# Side-chain changes in a minibinder against a DUF721 domain-containing protein

The starting design was a 63-residue minibinder that laid two helices against its target, a DUF721 domain-containing protein.

Target sequence: MPIAKALAQHEGLARLGALLQASNRRMAVVQPALPGALVRFVKPGPVDEEGWTLLAANAAVAAKLRHLQPRLEDMLMEAGLVPSKVRVKVQSQGG

Starting design: QSARERRRKRLIRLLEIDLRAAEEARRRVKAAEEYDEDEVARLEAMIDFHWTRLERLEPALLQ

The predicted pose of the binder on its target:
Amino acid sequence: MPIAKALAQHEGLARLGALLQASNRRMAVVQPALPGALVRFVKPGPVDEEGWTLLAANAAVAAKLRHLQPRLEDMLMEAGLVPSKVRVKVQSQGG
Amino acid sequence: QSARERRRKRLIRLLEIDLRAAEEARRRVKAAEEYDEDEVARLEAMIDFHWTRLERLEPALLQ
Repeated sequence: MPIAKALAQHEGLARLGALLQASNRRMAVVQPALPGALVRFVKPGPVDEEGWTLLAANAAVAAKLRHLQPRLEDMLMEAGLVPSKVRVKVQSQGG
Repeated sequence: QSARERRRKRLIRLLEIDLRAAEEARRRVKAAEEYDEDEVARLEAMIDFHWTRLERLEPALLQ
């Protein structure tokens, strides 16, 4: 593998790791507010300049997350994790 | 116009880098004999997120 290609791939993967870690930090902050039965159906999703996405296993879980959304956003804001906006998206469970 | 176009092109390039990194990471995870399905699903969500943003910025990528 050419060294220039290997270095570019390393930088891209390092950036991916940072984005995943930013999402993990947000999940750790909000997880205590999630009912225990709900936690296994919720995954941390992408972070961007406008907010952070929570991935719900199905529409019922998503509806419950949307009900909690203001509290989760307050928790992120109090933890200094800005922007604190939370988005909810249903993620397909596969084929 | 010129400054907006440079900013748009820079964002597209950054999104493409992130997309390629997520696709490579997904390929690496799936290469394991028993791979972590939760990690794959997480990477697929990132790939979908980045494609959605790219589609908005440069619709020609869908062709």

All structures and effects on binding were computed rather than measured, with each verdict resting on how a structure prediction model rated the interface.

On the binder's first helix, L14 and D18 lay against target R15, D18 forming a salt bridge with it, and A21 sat against target G12 and L13. On the second helix, M46 met target L16, L19 and L20, while R42 hydrogen-bonded to target N24 and the L20 backbone. Binder A41, A45 and F49 faced target Q91, L55, and P46 with D48, respectively. Further salt bridges joined binder D38, D48 and R53 to target K43, K89 and E49.

## R42A and F49A

Changing R42 and F49 to alanine was predicted to impair binding severely. The variant could not be placed reliably on the target. Alanine can reproduce neither the arginine's hydrogen bonds to target L20 and N24 nor the ring's packing against target P46 and D48, so either loss could have been responsible. The starting design was retained.

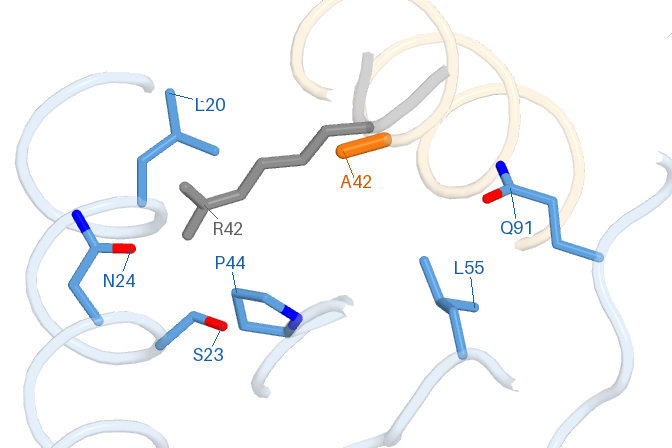
R42A laid onto the earlier design's pose near target L20, N24 and P44, with the old side chain gray, the new one orange and target residues blue. Each close-up shows one of several predicted models, with close polar atoms joined by dashes; a bond that most other predictions lack is treated as absent in the text.

## L11K and R28E

With L11K and R28E, predicted affinity increased, and this variant became the best design so far. On the first helix, L11 had made no stable contact, whereas K11 formed a salt bridge with target E49. E28 gave up the arginine's faint touch on target L13, and binder L43 settled against target L16. The new charge pair was a plausible contributor, though neither change was tested alone.

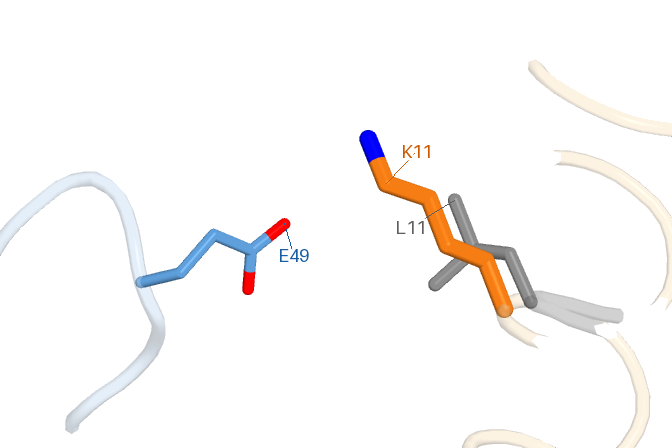
L11K beside target E49.

## D18P and F49I

The variant carrying D18P and F49I was expected to be a much weaker binder and was dropped. No dependable bound arrangement emerged. Proline removed the carboxylate that paired with target R15 and may have distorted the first helix. Isoleucine replaced a ring that had rested on target P46, D48 and R87, and the two effects could not be separated.

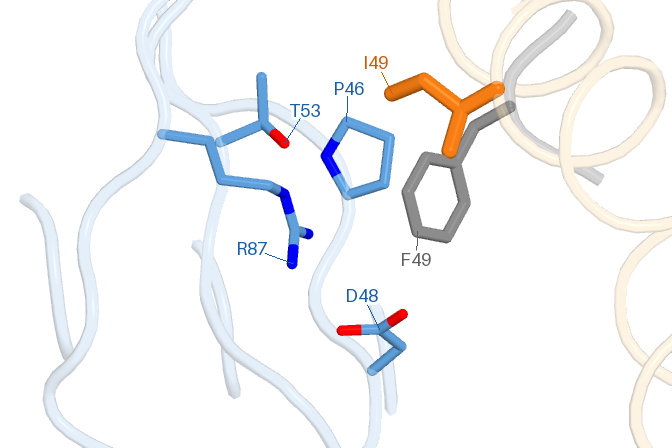
F49I laid onto the earlier design's pose, with target P46, D48 and R87.

## A25L and F49S

Together, A25L and F49S were predicted to be strongly deleterious, and neither was kept. The binder's position on the target became uncertain. A25 had only grazed target L16, and leucine may have been too bulky there, while serine may have been too short to span target P46, D48 and R87.

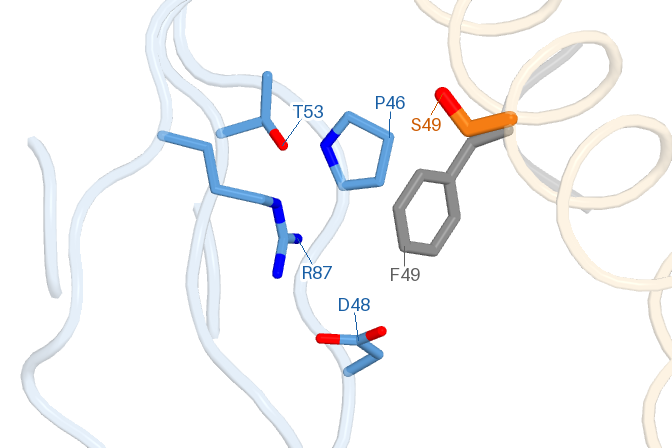
F49S superimposed on the earlier design's pose, near target P46, D48 and R87.

## A41I

A41I alone was predicted to improve binding and was carried forward. On the second helix, A41 had hydrogen-bonded to target Q91 through its backbone; I41 instead packed against target K43 and Q91. Binder R42 lost its hydrogen bond to the target L20 backbone, but the added packing apparently outweighed the losses. Lysine and glutamine have hydrocarbon stems that a nonpolar side chain can cover.

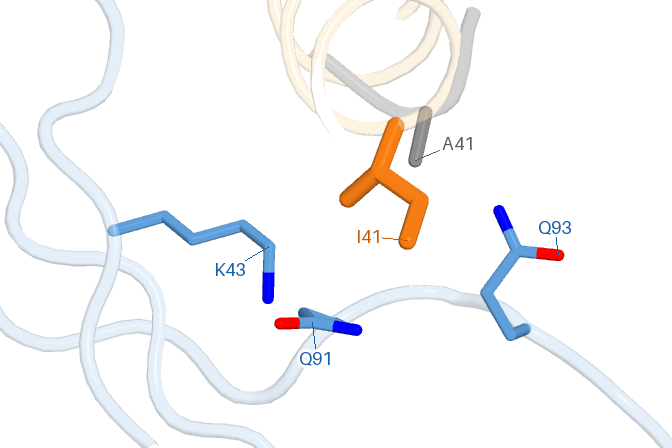
A41I among target K43, Q91 and Q93.

## R42E and D48I

Predicted affinity decreased sharply with R42E and D48I, and the variant was set aside. It had no trustworthy pose. Binder R42 had hydrogen-bonded to target N24 and the P44 backbone, and glutamate cannot donate hydrogen bonds as arginine does. Isoleucine also removed the charge that binder D48 had paired with target K89. Either loss may have mattered.

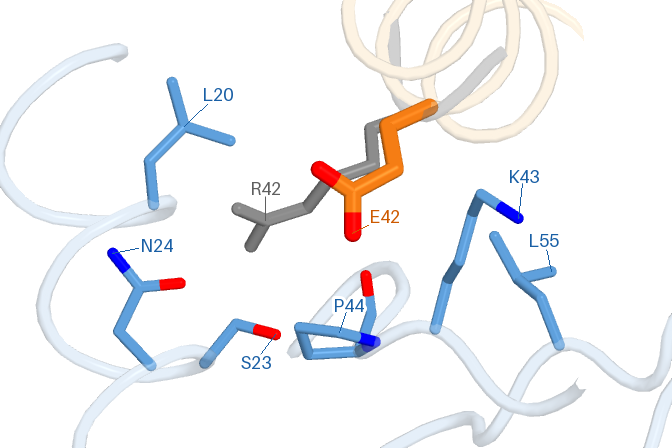
R42E laid onto the earlier design's pose, near target N24, K43 and P44.

## L14E and E44L

The pair L14E and E44L was predicted to impair binding greatly, so the best design so far stood. The variant found no convincing placement, which the earlier contacts did little to explain: L14 had by now only brushed target R15, and E44 had no regular partner. Putting an acid near a target arginine was evidently no guarantee of a gain.

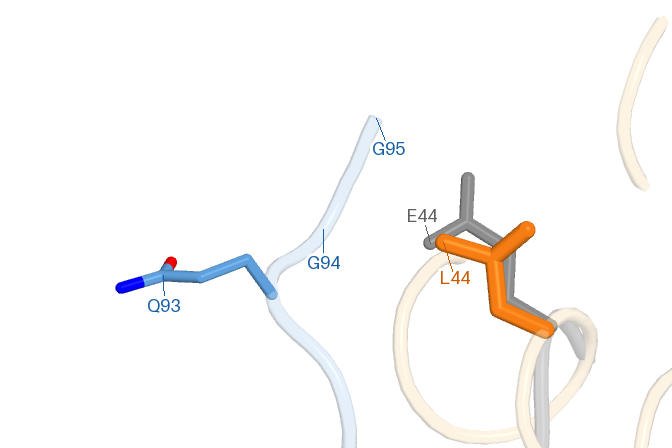
E44L near target Q93, G94 and G95.

## R42Q and E58R

R42Q with E58R was expected to give a far weaker binder and was not adopted. Q42 preserved the hydrogen bond to target N24 and the packing against target P44, but lacked the arginine's bond to the P44 backbone. Binder position 58, in a loop, engaged the target in neither form. This suggested that arginine's reach or charge mattered at position 42, although an indirect effect of E58R remained possible.

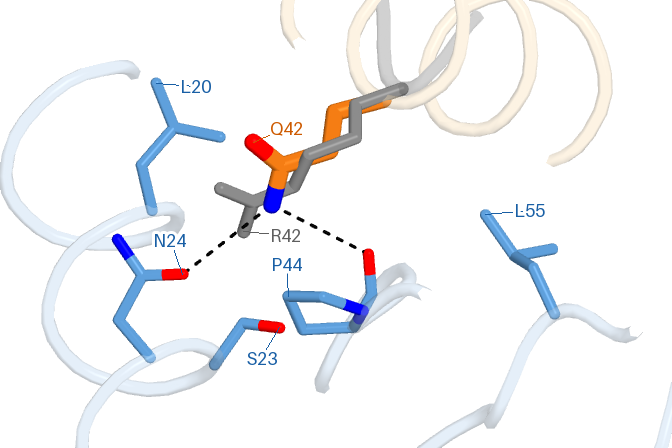
R42Q with target L20, N24 and P44.

## E24F and H50F

Introducing E24F and H50F was predicted to be beneficial, and both entered the best design so far. Neither original residue had held a lasting contact. F24, on the first helix, now lay against target L13, and F50, on the second, lightly touched target L19. Binder R53 gained a salt bridge with target E50 but approached the like charge of target R87, and binder L43 left target L16. Covering more of the target's leucine-rich helix probably helped.

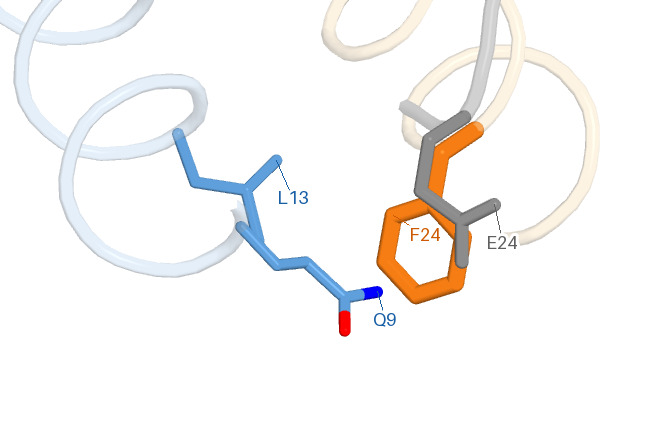
E24F beside target Q9 and L13.

## A22F and F24E

A large decrease in predicted affinity followed A22F and F24E, and both were discarded. F22 pressed against target L16, which alanine had only skimmed, and binder L43 regained that leucine too. However, E24 traded the ring's packing on target L13 for a hydrogen bond to target Q9, and binder R53 moved away from target E50 and R87. Uncovering L13 or crowding at binder position 22 could each account for the result.

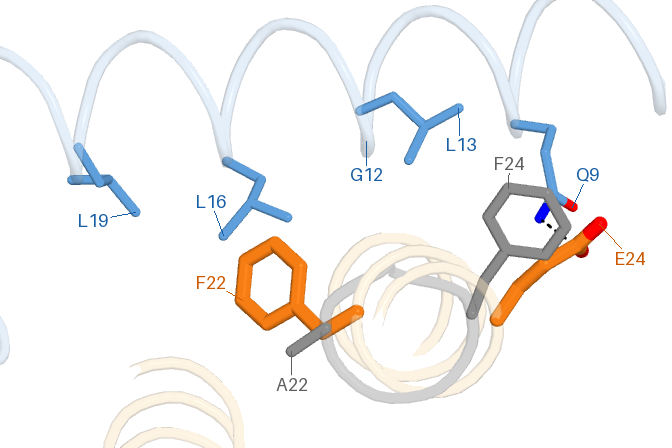
A22F and F24E with target Q9, L13 and L16.

## I17S and E39L

The variant with I17S and E39L was expected to be a stronger binder and became the best design so far. Serine gave up only a marginal contact with target G12. On the second helix, L39 packed against target L20 where glutamate had made no stable contact, and binder L43 returned to target L16. The broader nonpolar patch seemed the likelier cause, though the changes were not separated.

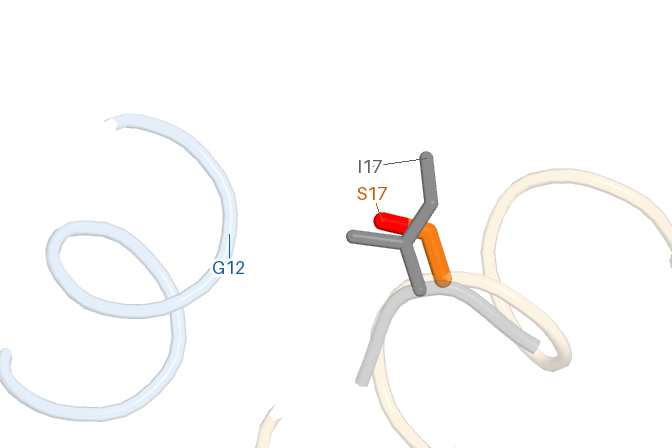
I17S near target G12.

## F49N

F49N by itself was predicted to be neutral and was not kept. The ring had covered target P46, D48 and R87; asparagine stayed against P46 and hydrogen-bonded to that aspartate. Binder A45 and M46 gained packing on target P46, as did binder I41 on target Q91, while binder A21 lost target L16 and binder R53 lost its salt bridge to target D48. These shifts apparently balanced, so an aromatic ring was not essential here.

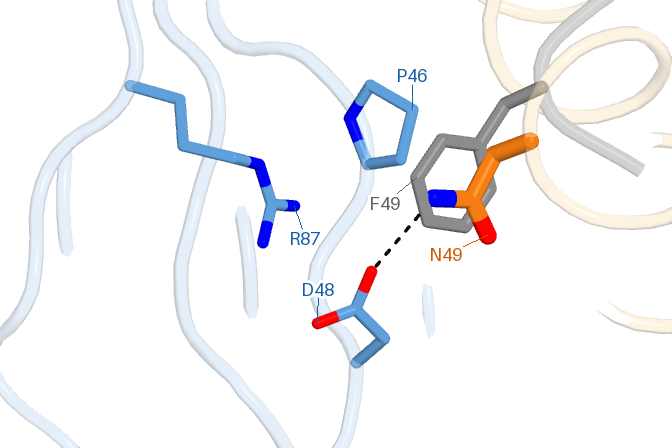
F49N with target P46, D48 and R87.

## L62A

Predicted affinity was essentially unchanged by L62A. This loop position near the binder's C-terminus held no persistent contact as either leucine or alanine, which probably explains the tolerance. L62 was retained.

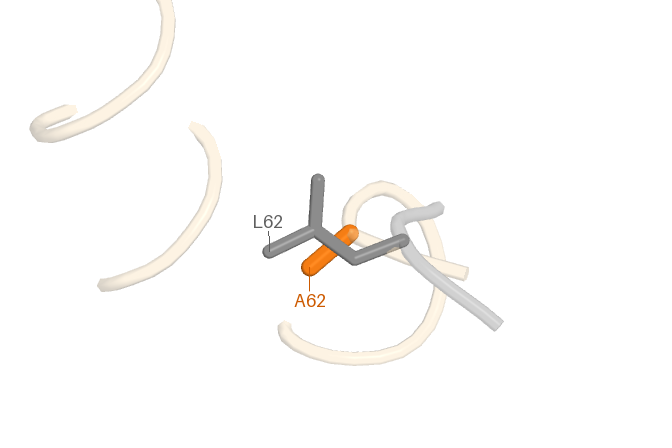
L62A, with no target residue close enough to draw.

## A3P and E55R

A3P and E55R were predicted to leave binding about the same and were not carried forward. Neither helical position engaged the target before or after, although binder M46 picked up target P46. Proline is generally easier to accommodate in a helix's first turn than in its middle, which may be why position 3 accepted it.

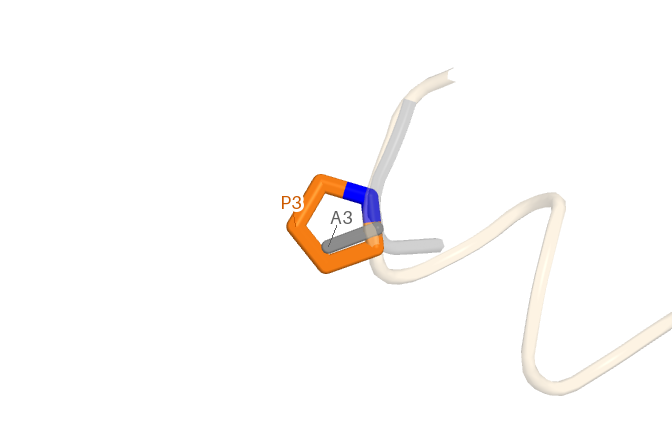
A3P, with no target residue near enough to show.

## R10A and P59V

The R10A and P59V variant was expected to bind about as well as the best design so far, which stayed in place. Position 10 in the first helix and position 59 in the terminal loop had no steady target partners, and the new side chains found none.

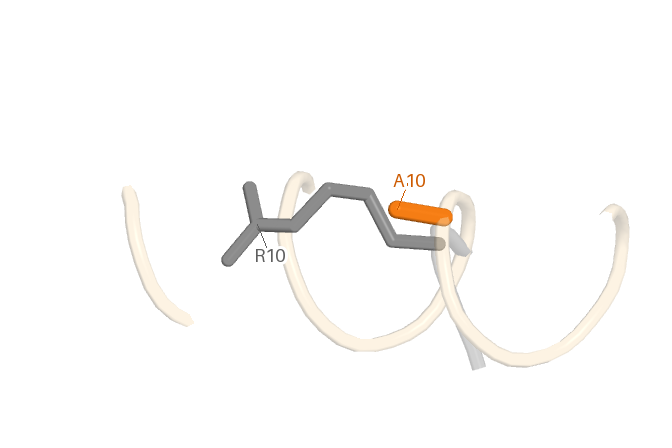
R10A, with no target residue within drawing range.

## R10A and F49N

Combining R10A with F49N was predicted to be neutral, and neither was adopted. N49 again replaced the ring's broader packing with a contact on target P46 and a hydrogen bond to target D48, and the surrounding contacts shifted as they had with F49N alone. Position 10 remained unengaged and appeared to add nothing.

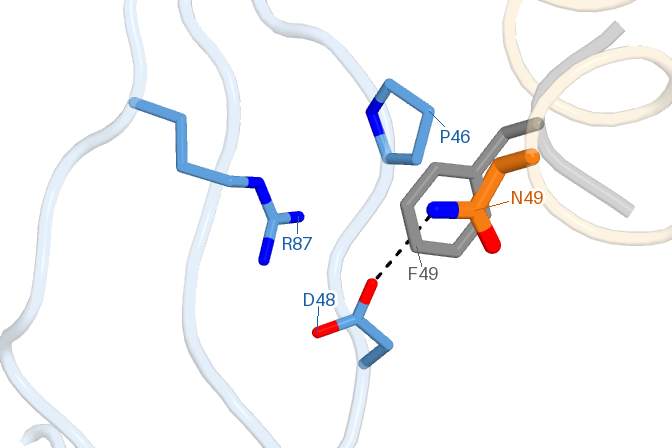
F49N beside target P46, D48 and R87.

## E5N and I12V

No appreciable change in binding was predicted for E5N and I12V. One removed a charge from the first helix and the other shortened a nonpolar side chain, but neither position made a sustained target contact in either form. The original residues stayed.

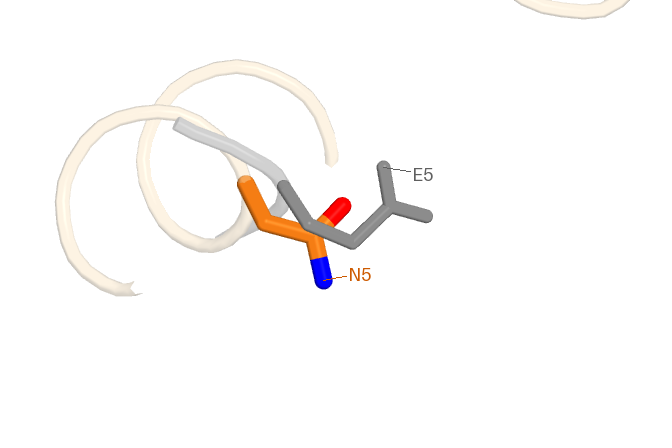
E5N, with no target residue close enough to appear.

## F49N and L54I

With F49N and L54I, predicted affinity held roughly level, so the best design so far was retained. N49 kept target P46, hydrogen-bonded to target D48 and let go of target R87, with the same neighbouring adjustments as before. Position 54 on the second helix had no consistent contact as leucine or isoleucine.

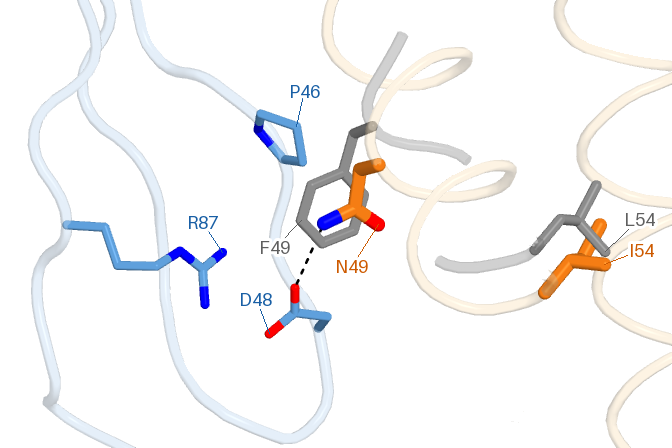
F49N and L54I, with target P46, D48 and R87.

## The design with L11K, I17S, E24F, R28E, E39L, A41I and H50F

The best design overall carried these seven changes and was expected to be a much stronger binder than the start, with a confidently modelled interface.

Final design: QSARERRRKRKIRLLESDLRAAEFARREVKAAEEYDEDLVIRLEAMIDFFWTRLERLEPALLQ

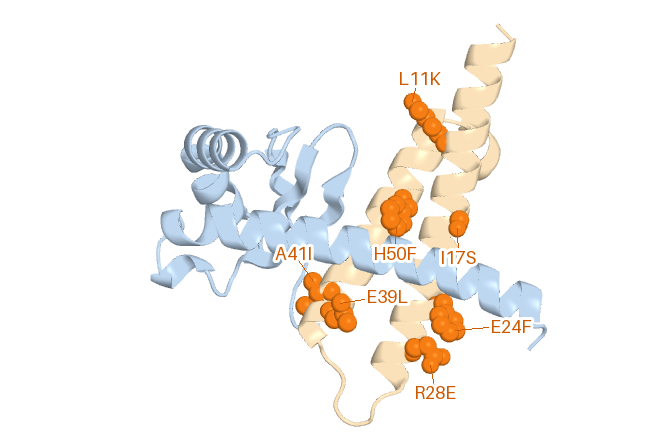
The final complex, with the target pale blue, the binder pale orange and side chains that differ from the start as orange spheres.

The predictions favored nonpolar cover for the target's leucine-rich helix: binder A21 and F24 over target L13, and binder L39, L43 and M46 across target L16, L19 and L20. They also favored isoleucine over alanine at binder position 41, beside target K43, the only gain traced to a single change. Binder position 49, against target P46, accepted either phenylalanine or a hydrogen-bonding asparagine.

Among polar contacts, the predictions favored keeping arginine at binder position 42, where it finally hydrogen-bonded to target N24 and the backbones of L20 and P44. Complementary charges completed the interface, with binder D18 at target R15, binder D38 at target K43, and binder R53 and R56 along target D48, E49 and E50. The salt bridge from binder K11 was not among the final contacts.

The changes to avoid were replacing binder R42, placing proline at 18, removing the ring at 24 or the acid at 48, adding bulk at 22 or 25, using alanine, serine or isoleucine at 49, and combining L14E with E44L. Each large predicted loss came from a pair of changes, so the individual cautions remain inferences. Substitutions near the binder's ends, away from the target, mostly left predicted binding as it was.